Engineer: The target is the carbon storage regulator from Alphaproteobacteria.

Target sequence: MALILGVKIGDVVDVAERWVAVLSIDTRESATLIGSGGQKITVSSDQMTQVAPDVWIGLGPDAATSRLRLVFDAPRHIPITRRHD

Starting binder: NNNSAAKSKAQAELEKKILKAAGFFRRIAKKYPGDAKKIKKAANIFADIADALSKGEKPRLSKKDRKEFVSILRELGKDEPDVVDMMIDMMNQ

Folding the sequences together gives this model.
């Protein structure tokens, strides 16, 4: 299952009992996140990075300058939601 | 089990600070769209600080990066001194 979420700097995405926070859109092909454990996570357009059991994250194909699309590859039963605000 | 409990307490405190910082960067990015490069620089420095603290280490920043971090936060965070102070305190742990 692939889920695409549009995010901006400072957004938080809940992934089951964990979360990732978006800190910067570094280039068209990379972004820096912080995981709920405090670890730095670099995501790129050419590979997926694991952020939780069975949950992988990458960059979407059409990242805009100030807005980022994250691609999540995860089983359907794992809730993934962008925090509202 | 003792090590796990101590890690969980310190990690919970770090998580709260990271969430406050993420909110801060979201707000200043909206307030100051012309300062995107400064905001990106400060956010990347903060990510390095948080990563070091998550490992139980002291942040290792160059003198240049420390000065830039403080300067950007004071300039763009004038309306949020508590969050700015929190992030500077994290840098200085």

Analyst: All structures and binding changes here are computed predictions, not lab measurements.

Engineer: Is Leu19Arg/Ala22Phe an improvement over the starting binder?

Analyst: No, it's a large predicted setback. In the binder's first helix, Leu19 rests on the target's Val12 and Trp19, and Ala22 on its Gly10. The variant has no reliable placement. Putting charge on a greasy patch or a ring in a tight spot could each be responsible. The starting design remains the reference.

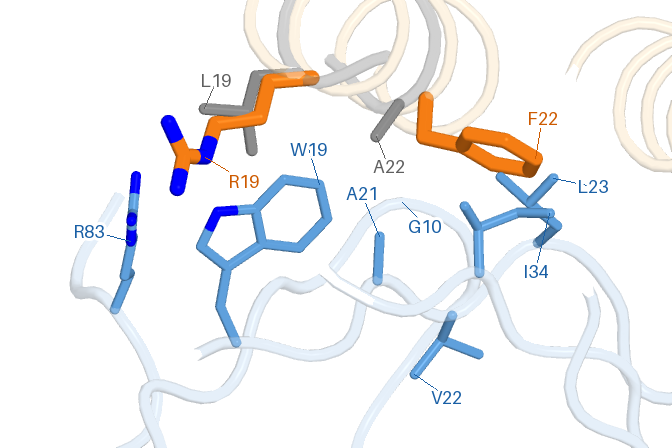
Leu19Arg/Ala22Phe laid onto the earlier pose near target Gly10, Trp19 and Ala21, with old side chains gray, new ones orange and target residues blue. Throughout, dashed lines are the polar contacts of just the one model drawn; the discussion ignores those that don't recur across predictions.

Engineer: Does Arg26Asp raise binding?

Analyst: It doesn't; predicted binding falls, so it's dropped. Asp26 keeps arginine's contact with target Gly10 and forms a salt bridge to target Lys8. But the binder's Lys30 now sits near that same positive charge, while its Ala22 and Phe25 lose their packing. Those costs may outweigh the bridge.

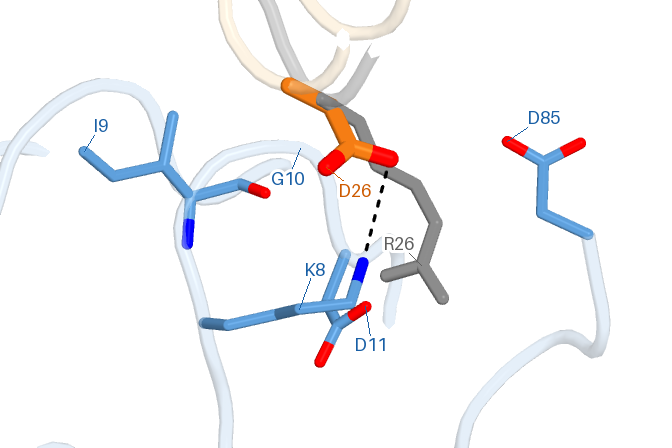
Arg26Asp beside target Lys8, Gly10 and Asp11.

Engineer: Is Ala47Trp/Asp51Leu bad news for binding?

Analyst: Yes, predicted binding suffers badly, and the reference stays. In the second helix, Ala47 lies against target Ile34, and Asp51 hydrogen-bonds to the backbone of target Lys40. No dependable pose emerges. Tryptophan may not fit, and leucine's side chain cannot make that bond.

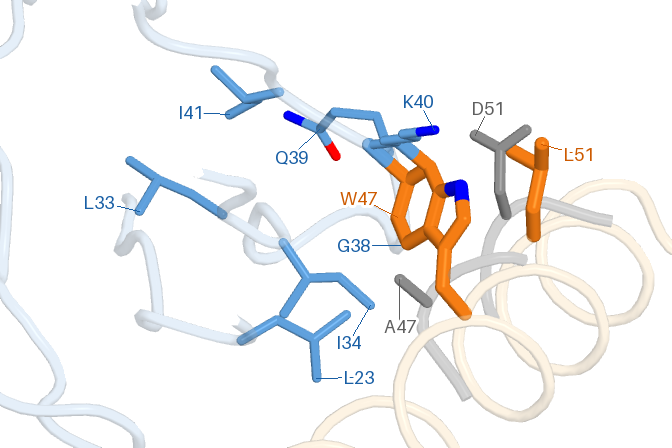
Ala47Trp/Asp51Leu near target Leu23, Ile34 and Lys40.

Engineer: How do you rate Ala29Gly/Ala43His?

Analyst: Very harmful, by the prediction, so neither is kept. Ala29 only grazes target Ile9, while Ala43 sits on target Leu23. The variant's placement is uncertain. Glycine could loosen the first helix, or histidine could crowd the second against the target.

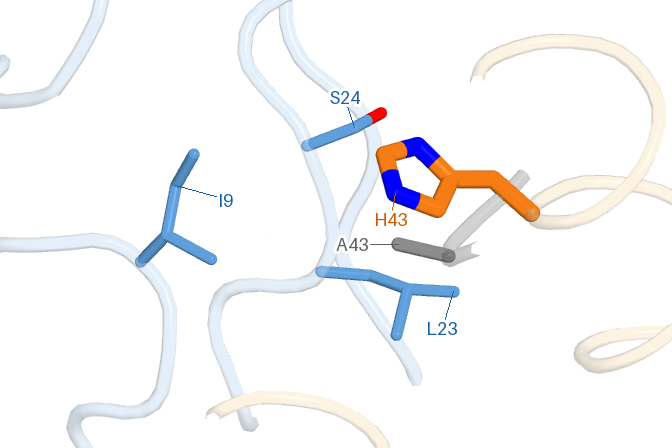
Ala43His near target Ile9, Leu23 and Ser24.

Engineer: Is the binder improved by Lys40Asn/Asn44Ser?

Analyst: It appears so: predicted binding rises, making this the reference. The binder's Lys40 bonded to the backbone of target Asp26, and its Asn44 to target Ser24 and Asp26. Now Asn40 lies against Ser24 and hydrogen-bonds to the target backbone at Ile25 and Thr65, while Ser44 just brushes Ser24. Shorter polar side chains may suit this spot, though the two share the credit.

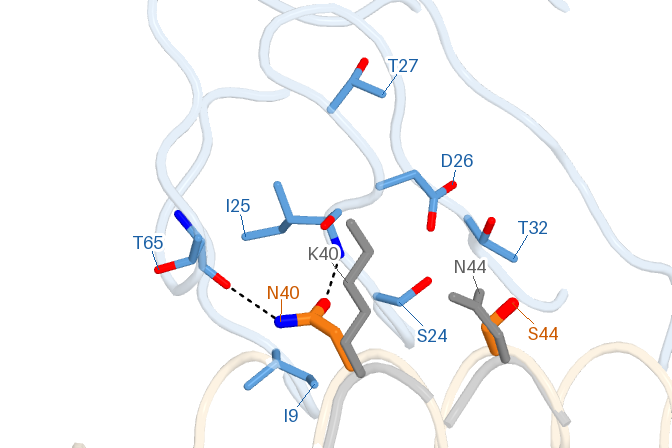
Lys40Asn/Asn44Ser near target Ser24, Ile25, Asp26 and Thr65.

Engineer: Does Ile18Leu/Ala22Thr improve on the reference?

Analyst: Yes, it's a predicted improvement, and both carry forward. Leu18 covers target Trp19 and Ile34 as isoleucine did, and Thr22 adds target Ala21 to the existing Gly10 contact. The binder's Glu15 gains a hydrogen bond to Trp19, although a few contacts fade elsewhere. The pair may seat the first helix better.

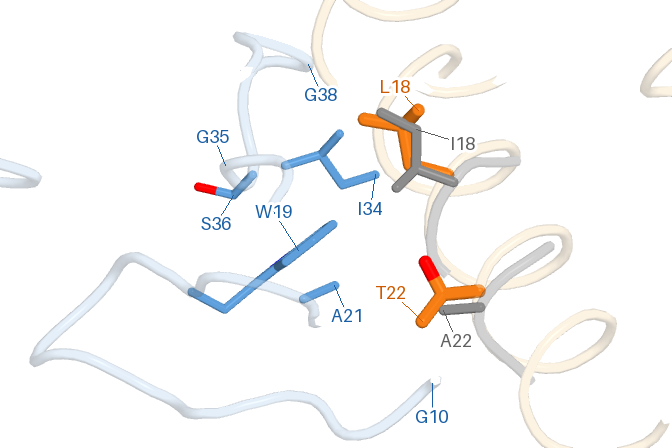
Ile18Leu/Ala22Thr against target Gly10, Trp19, Ala21 and Ile34.

Engineer: Tell me whether Glu15Gly/Ala47Val raises binding.

Analyst: It doesn't; it's predicted to lower it, so the reference holds. Val47 presses on target Leu23, Thr32, Ile34 and Lys40, which alanine hardly reached. Gly15, however, gives up the hydrogen bond and packing with target Trp19. That loss may dominate, but valine's own effect is unresolved.

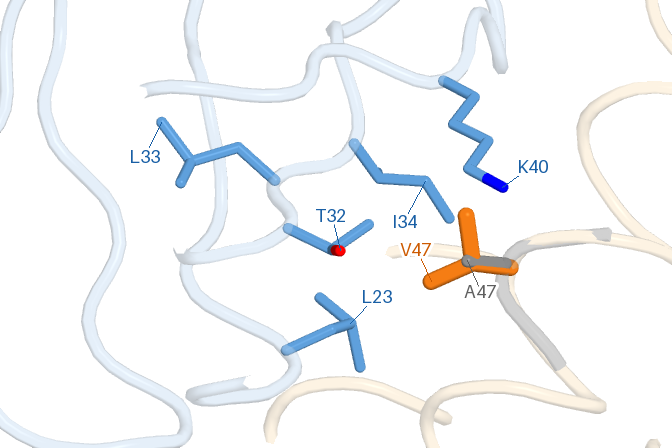
Ala47Val among target Leu23, Thr32, Ile34 and Lys40.

Engineer: Does Ala43Arg/Asp48Asn spell trouble?

Analyst: Yes, predicted binding drops sharply, and both are discarded. Arg43 reaches beyond target Leu23 to Ile9 and Ser24, and bonds to the Leu23 backbone. Yet the binder's Asn40 loses its hold on Ser24 and Ile25, and its Thr22 leaves Gly10, suggesting that the bulk displaces other contacts. Asn48 also reduces the salt bridge with target Lys40 to a hydrogen bond.

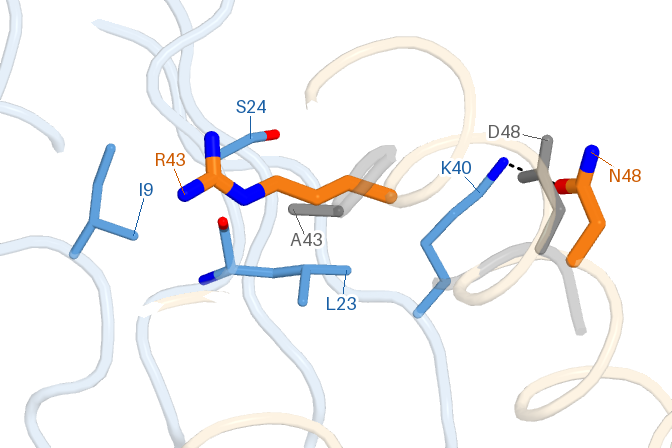
Ala43Arg/Asp48Asn near target Ile9, Leu23, Ser24 and Lys40.

Engineer: What's your rating for Leu18Tyr/Asp48Thr?

Analyst: Harmful, the prediction says, so we keep the reference. Tyr18 retains target Trp19 and Ile34 and extends to the loop at Gly37 and Gly38. Thr48 scarcely meets target Lys40, so the salt bridge is gone. Either the extra reach fails to repay that loss, or the ring is itself a poor fit.

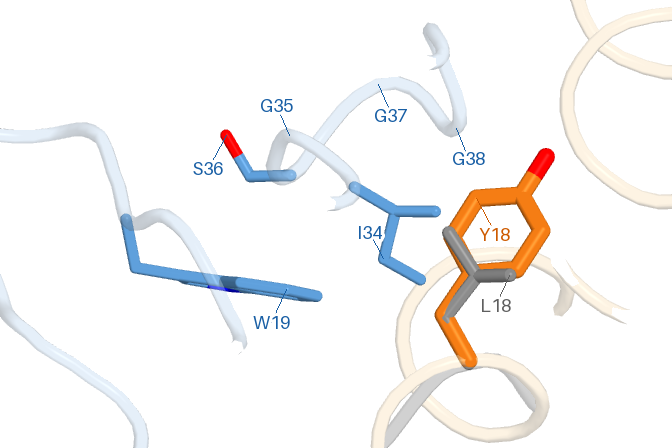
Leu18Tyr near target Trp19, Ile34, Gly37 and Gly38.

Engineer: Is the binder any better with Arg26Lys?

Analyst: It appears not; predicted binding hardly moves, and arginine stays. In the current reference, Arg26 lies on target Gly10 and pairs with target Asp85. Lysine does both and adds a salt bridge to target Asp11. Either long, positive side chain seems to serve, and the extra bridge brings no evident gain.

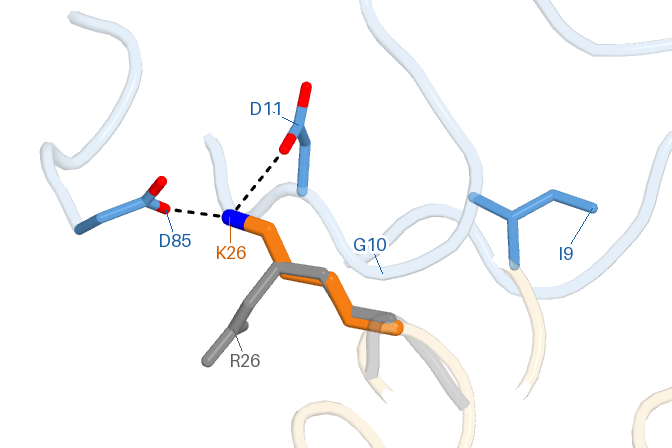
Arg26Lys near target Gly10, Asp11 and Asp85.

Engineer: Is Lys9Glu an improvement?

Analyst: No, it's predicted to be on par, and isn't adopted. Neither residue at this early position in the first helix makes lasting contact with the target, which probably explains why reversing the charge matters so little.

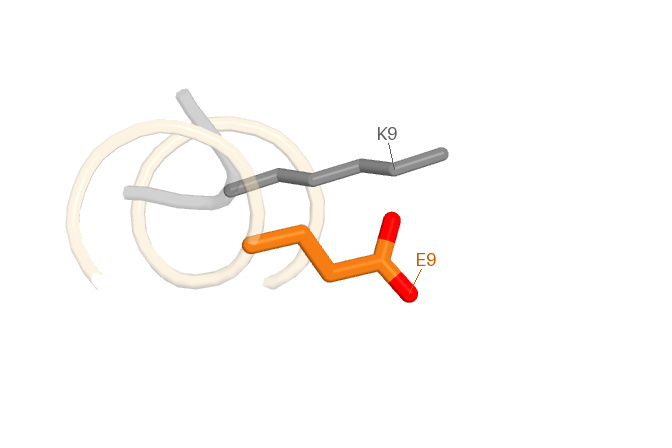
Lys9Glu, with no target residue close enough to draw.

Engineer: Does Phe25Ala/Ser54Glu strengthen binding?

Analyst: It doesn't; predicted binding falls steeply, and the reference stands. Binder position 25 only skims target Ile9 and Leu23 either way, while Glu54 adds target Gly37 to serine's Gly38 contact. The contacts don't explain the drop. Phenylalanine might support the binder's own fold, but that is a guess.

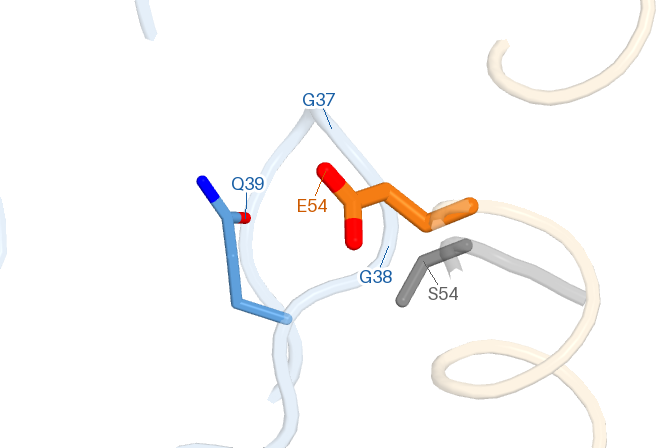
Ser54Glu beside target Gly37, Gly38 and Gln39.

Engineer: Is Glu15Gln bad news?

Analyst: Yes, predicted binding suffers greatly, so glutamate stays. Gln15 still lies on target Trp19 and also touches Ser36, but the hydrogen bond to Trp19 disappears. A carboxylate is generally a stronger acceptor than an amide. Still, the earlier glycine variant lost that bond at less cost, albeit alongside Ala47Val, so the bond may be only part of the story.

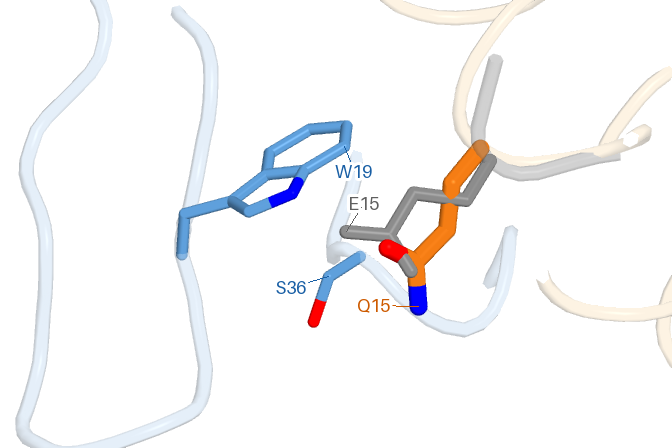
Glu15Gln beside target Trp19 and Ser36.

Engineer: How would you rate Ala43Trp/Asp51Glu?

Analyst: Most likely very harmful, going by the prediction, and neither is retained. Ala43 lay on target Leu23, and Asp51 bonded to the target backbone at Gly38 and Lys40. The variant finds no trustworthy pose. Bulk at 43 is again a suspect, though glutamate's extra length could also upset the backbone bonding.

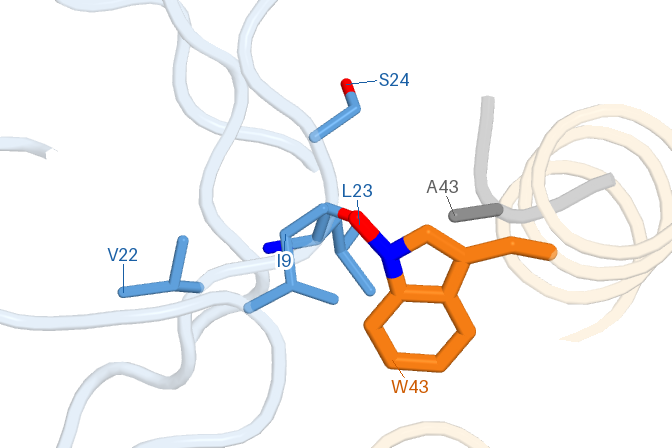
Ala43Trp near target Ile9, Leu23 and Ser24.

Engineer: Does Arg26Val make a better binder?

Analyst: It appears not; predicted binding worsens greatly, so it's set aside. Valine touches target Ile9 and Gly10 but cannot pair with Asp85, and the binder's Thr22 slips off target Ala21. With lysine tolerated and aspartate unfavorable, this position seems to prefer length and positive charge.

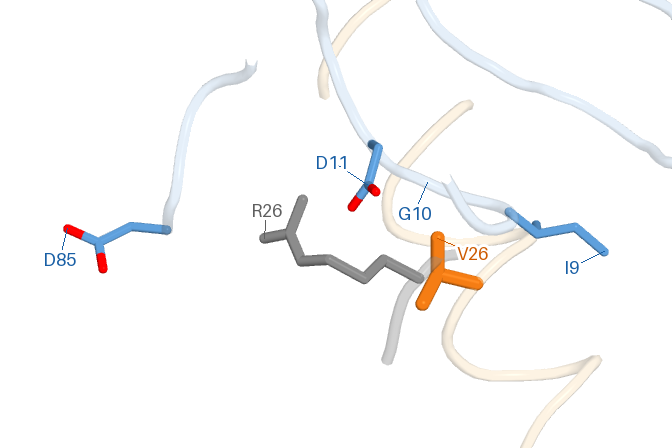
Arg26Val near target Ile9, Gly10 and Asp85.

Engineer: Is Leu18Ser/Asp48Gln an advance on the reference?

Analyst: No, it's a big predicted move backward, and both are dropped. Little serine makes only glancing contact with target Trp19 and Ile34, which leucine covered. Neutral Gln48 loses the salt bridge to target Lys40. Hydrophobic packing and charge pairing go together, so the blame can't be divided.

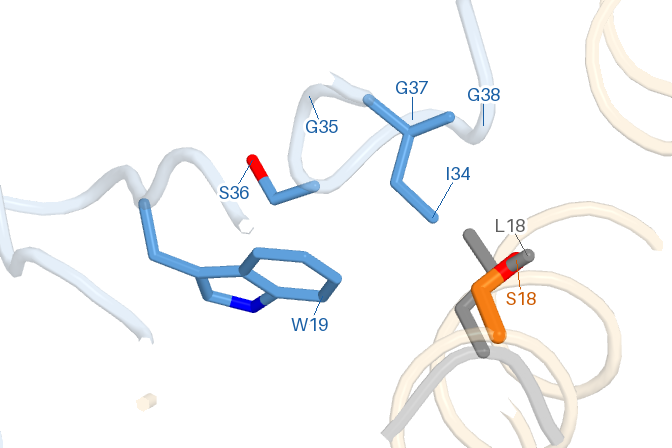
Leu18Ser near target Trp19, Ile34 and Gly38.

Engineer: Does binding go up with Leu19Phe/Arg26Asn?

Analyst: It doesn't; it's predicted to fall a long way, leaving the reference in place. Phe19 meets the same target residues as leucine, Val12 and Trp19. Asn26 keeps Gly10 and bonds to the backbone of target Ile9, but forfeits the Asp85 salt bridge. That fits the preference at 26, without clearing phenylalanine.

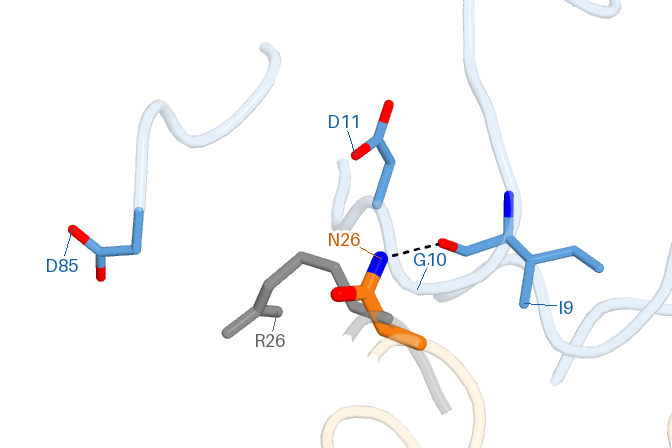
Arg26Asn near target Ile9, Gly10 and Asp85.

Engineer: Is Ala43Gly bad news for binding?

Analyst: No, good news: predicted binding rises, and it becomes the reference. Gly43 barely reaches target Leu23, where alanine packed, but the binder's Phe46 now settles on Leu23, and its Ala29 and Ile39 on target Ile9. Glycine usually costs helix stability, yet removing the methyl group here may let the neighbors close in.

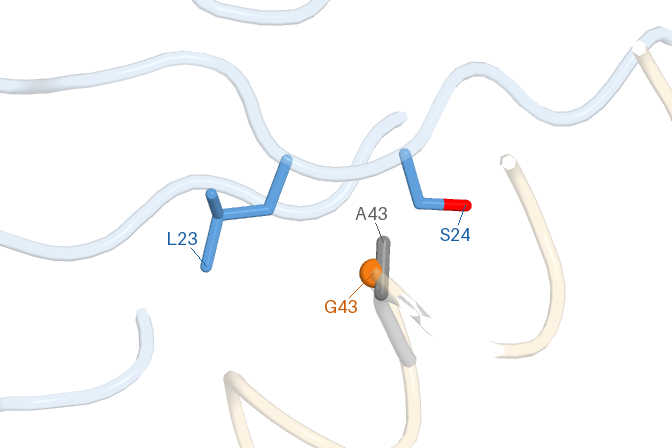
Ala43Gly beside target Leu23 and Ser24.

Engineer: Which design comes out best overall?

Analyst: The one carrying Ile18Leu/Ala22Thr/Lys40Asn/Ala43Gly/Asn44Ser. It is predicted to bind far better than the start, with a confidently modelled interface.

Final binder: NNNSAAKSKAQAELEKKLLKATGFFRRIAKKYPGDAKKINKAGSIFADIADALSKGEKPRLSKKDRKEFVSILRELGKDEPDVVDMMIDMMNQ

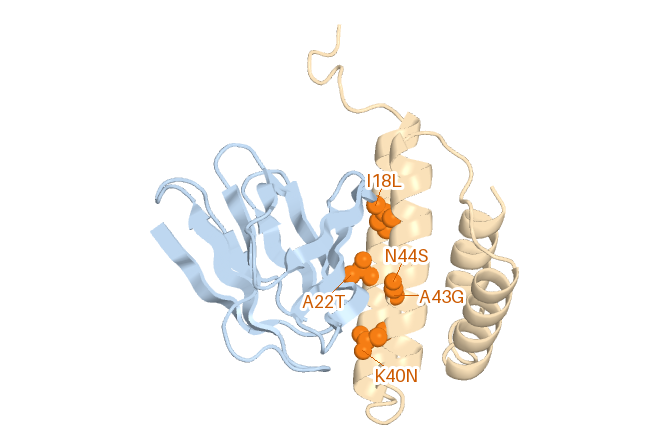
The final complex, with the target pale blue, the binder pale orange and side chains that differ from the start as orange spheres.

Engineer: What does this target want from a binder?

Analyst: On the first helix, the predictions favor Glu15 hydrogen-bonding to target Trp19, leucines at 18 and 19 covering that ring, and a modest side chain such as Thr22 over target Gly10 and Ala21. Position 26 does best with arginine or lysine, although its salt bridge to target Asp85 is absent from the final model.

On the second helix, they favor short polar residues at 40 and 44, with Asn40 bonding to the backbone of target Ile25. Glycine at 43 appears to let the binder's Ala29, Ile39 and Phe46 reach target Ile9 and Leu23. Aspartates at 48 and 51 hold target Lys40 by its charge and its backbone, though neither was changed alone.

The predictions argue against replacing Glu15 even with glutamine, and against short acidic or neutral residues at 26. Bulk at 43 also looks unwise, though that evidence comes from paired changes. Added contacts often accompany weaker predicted binding, so judge each change by what it displaces as well as what it touches.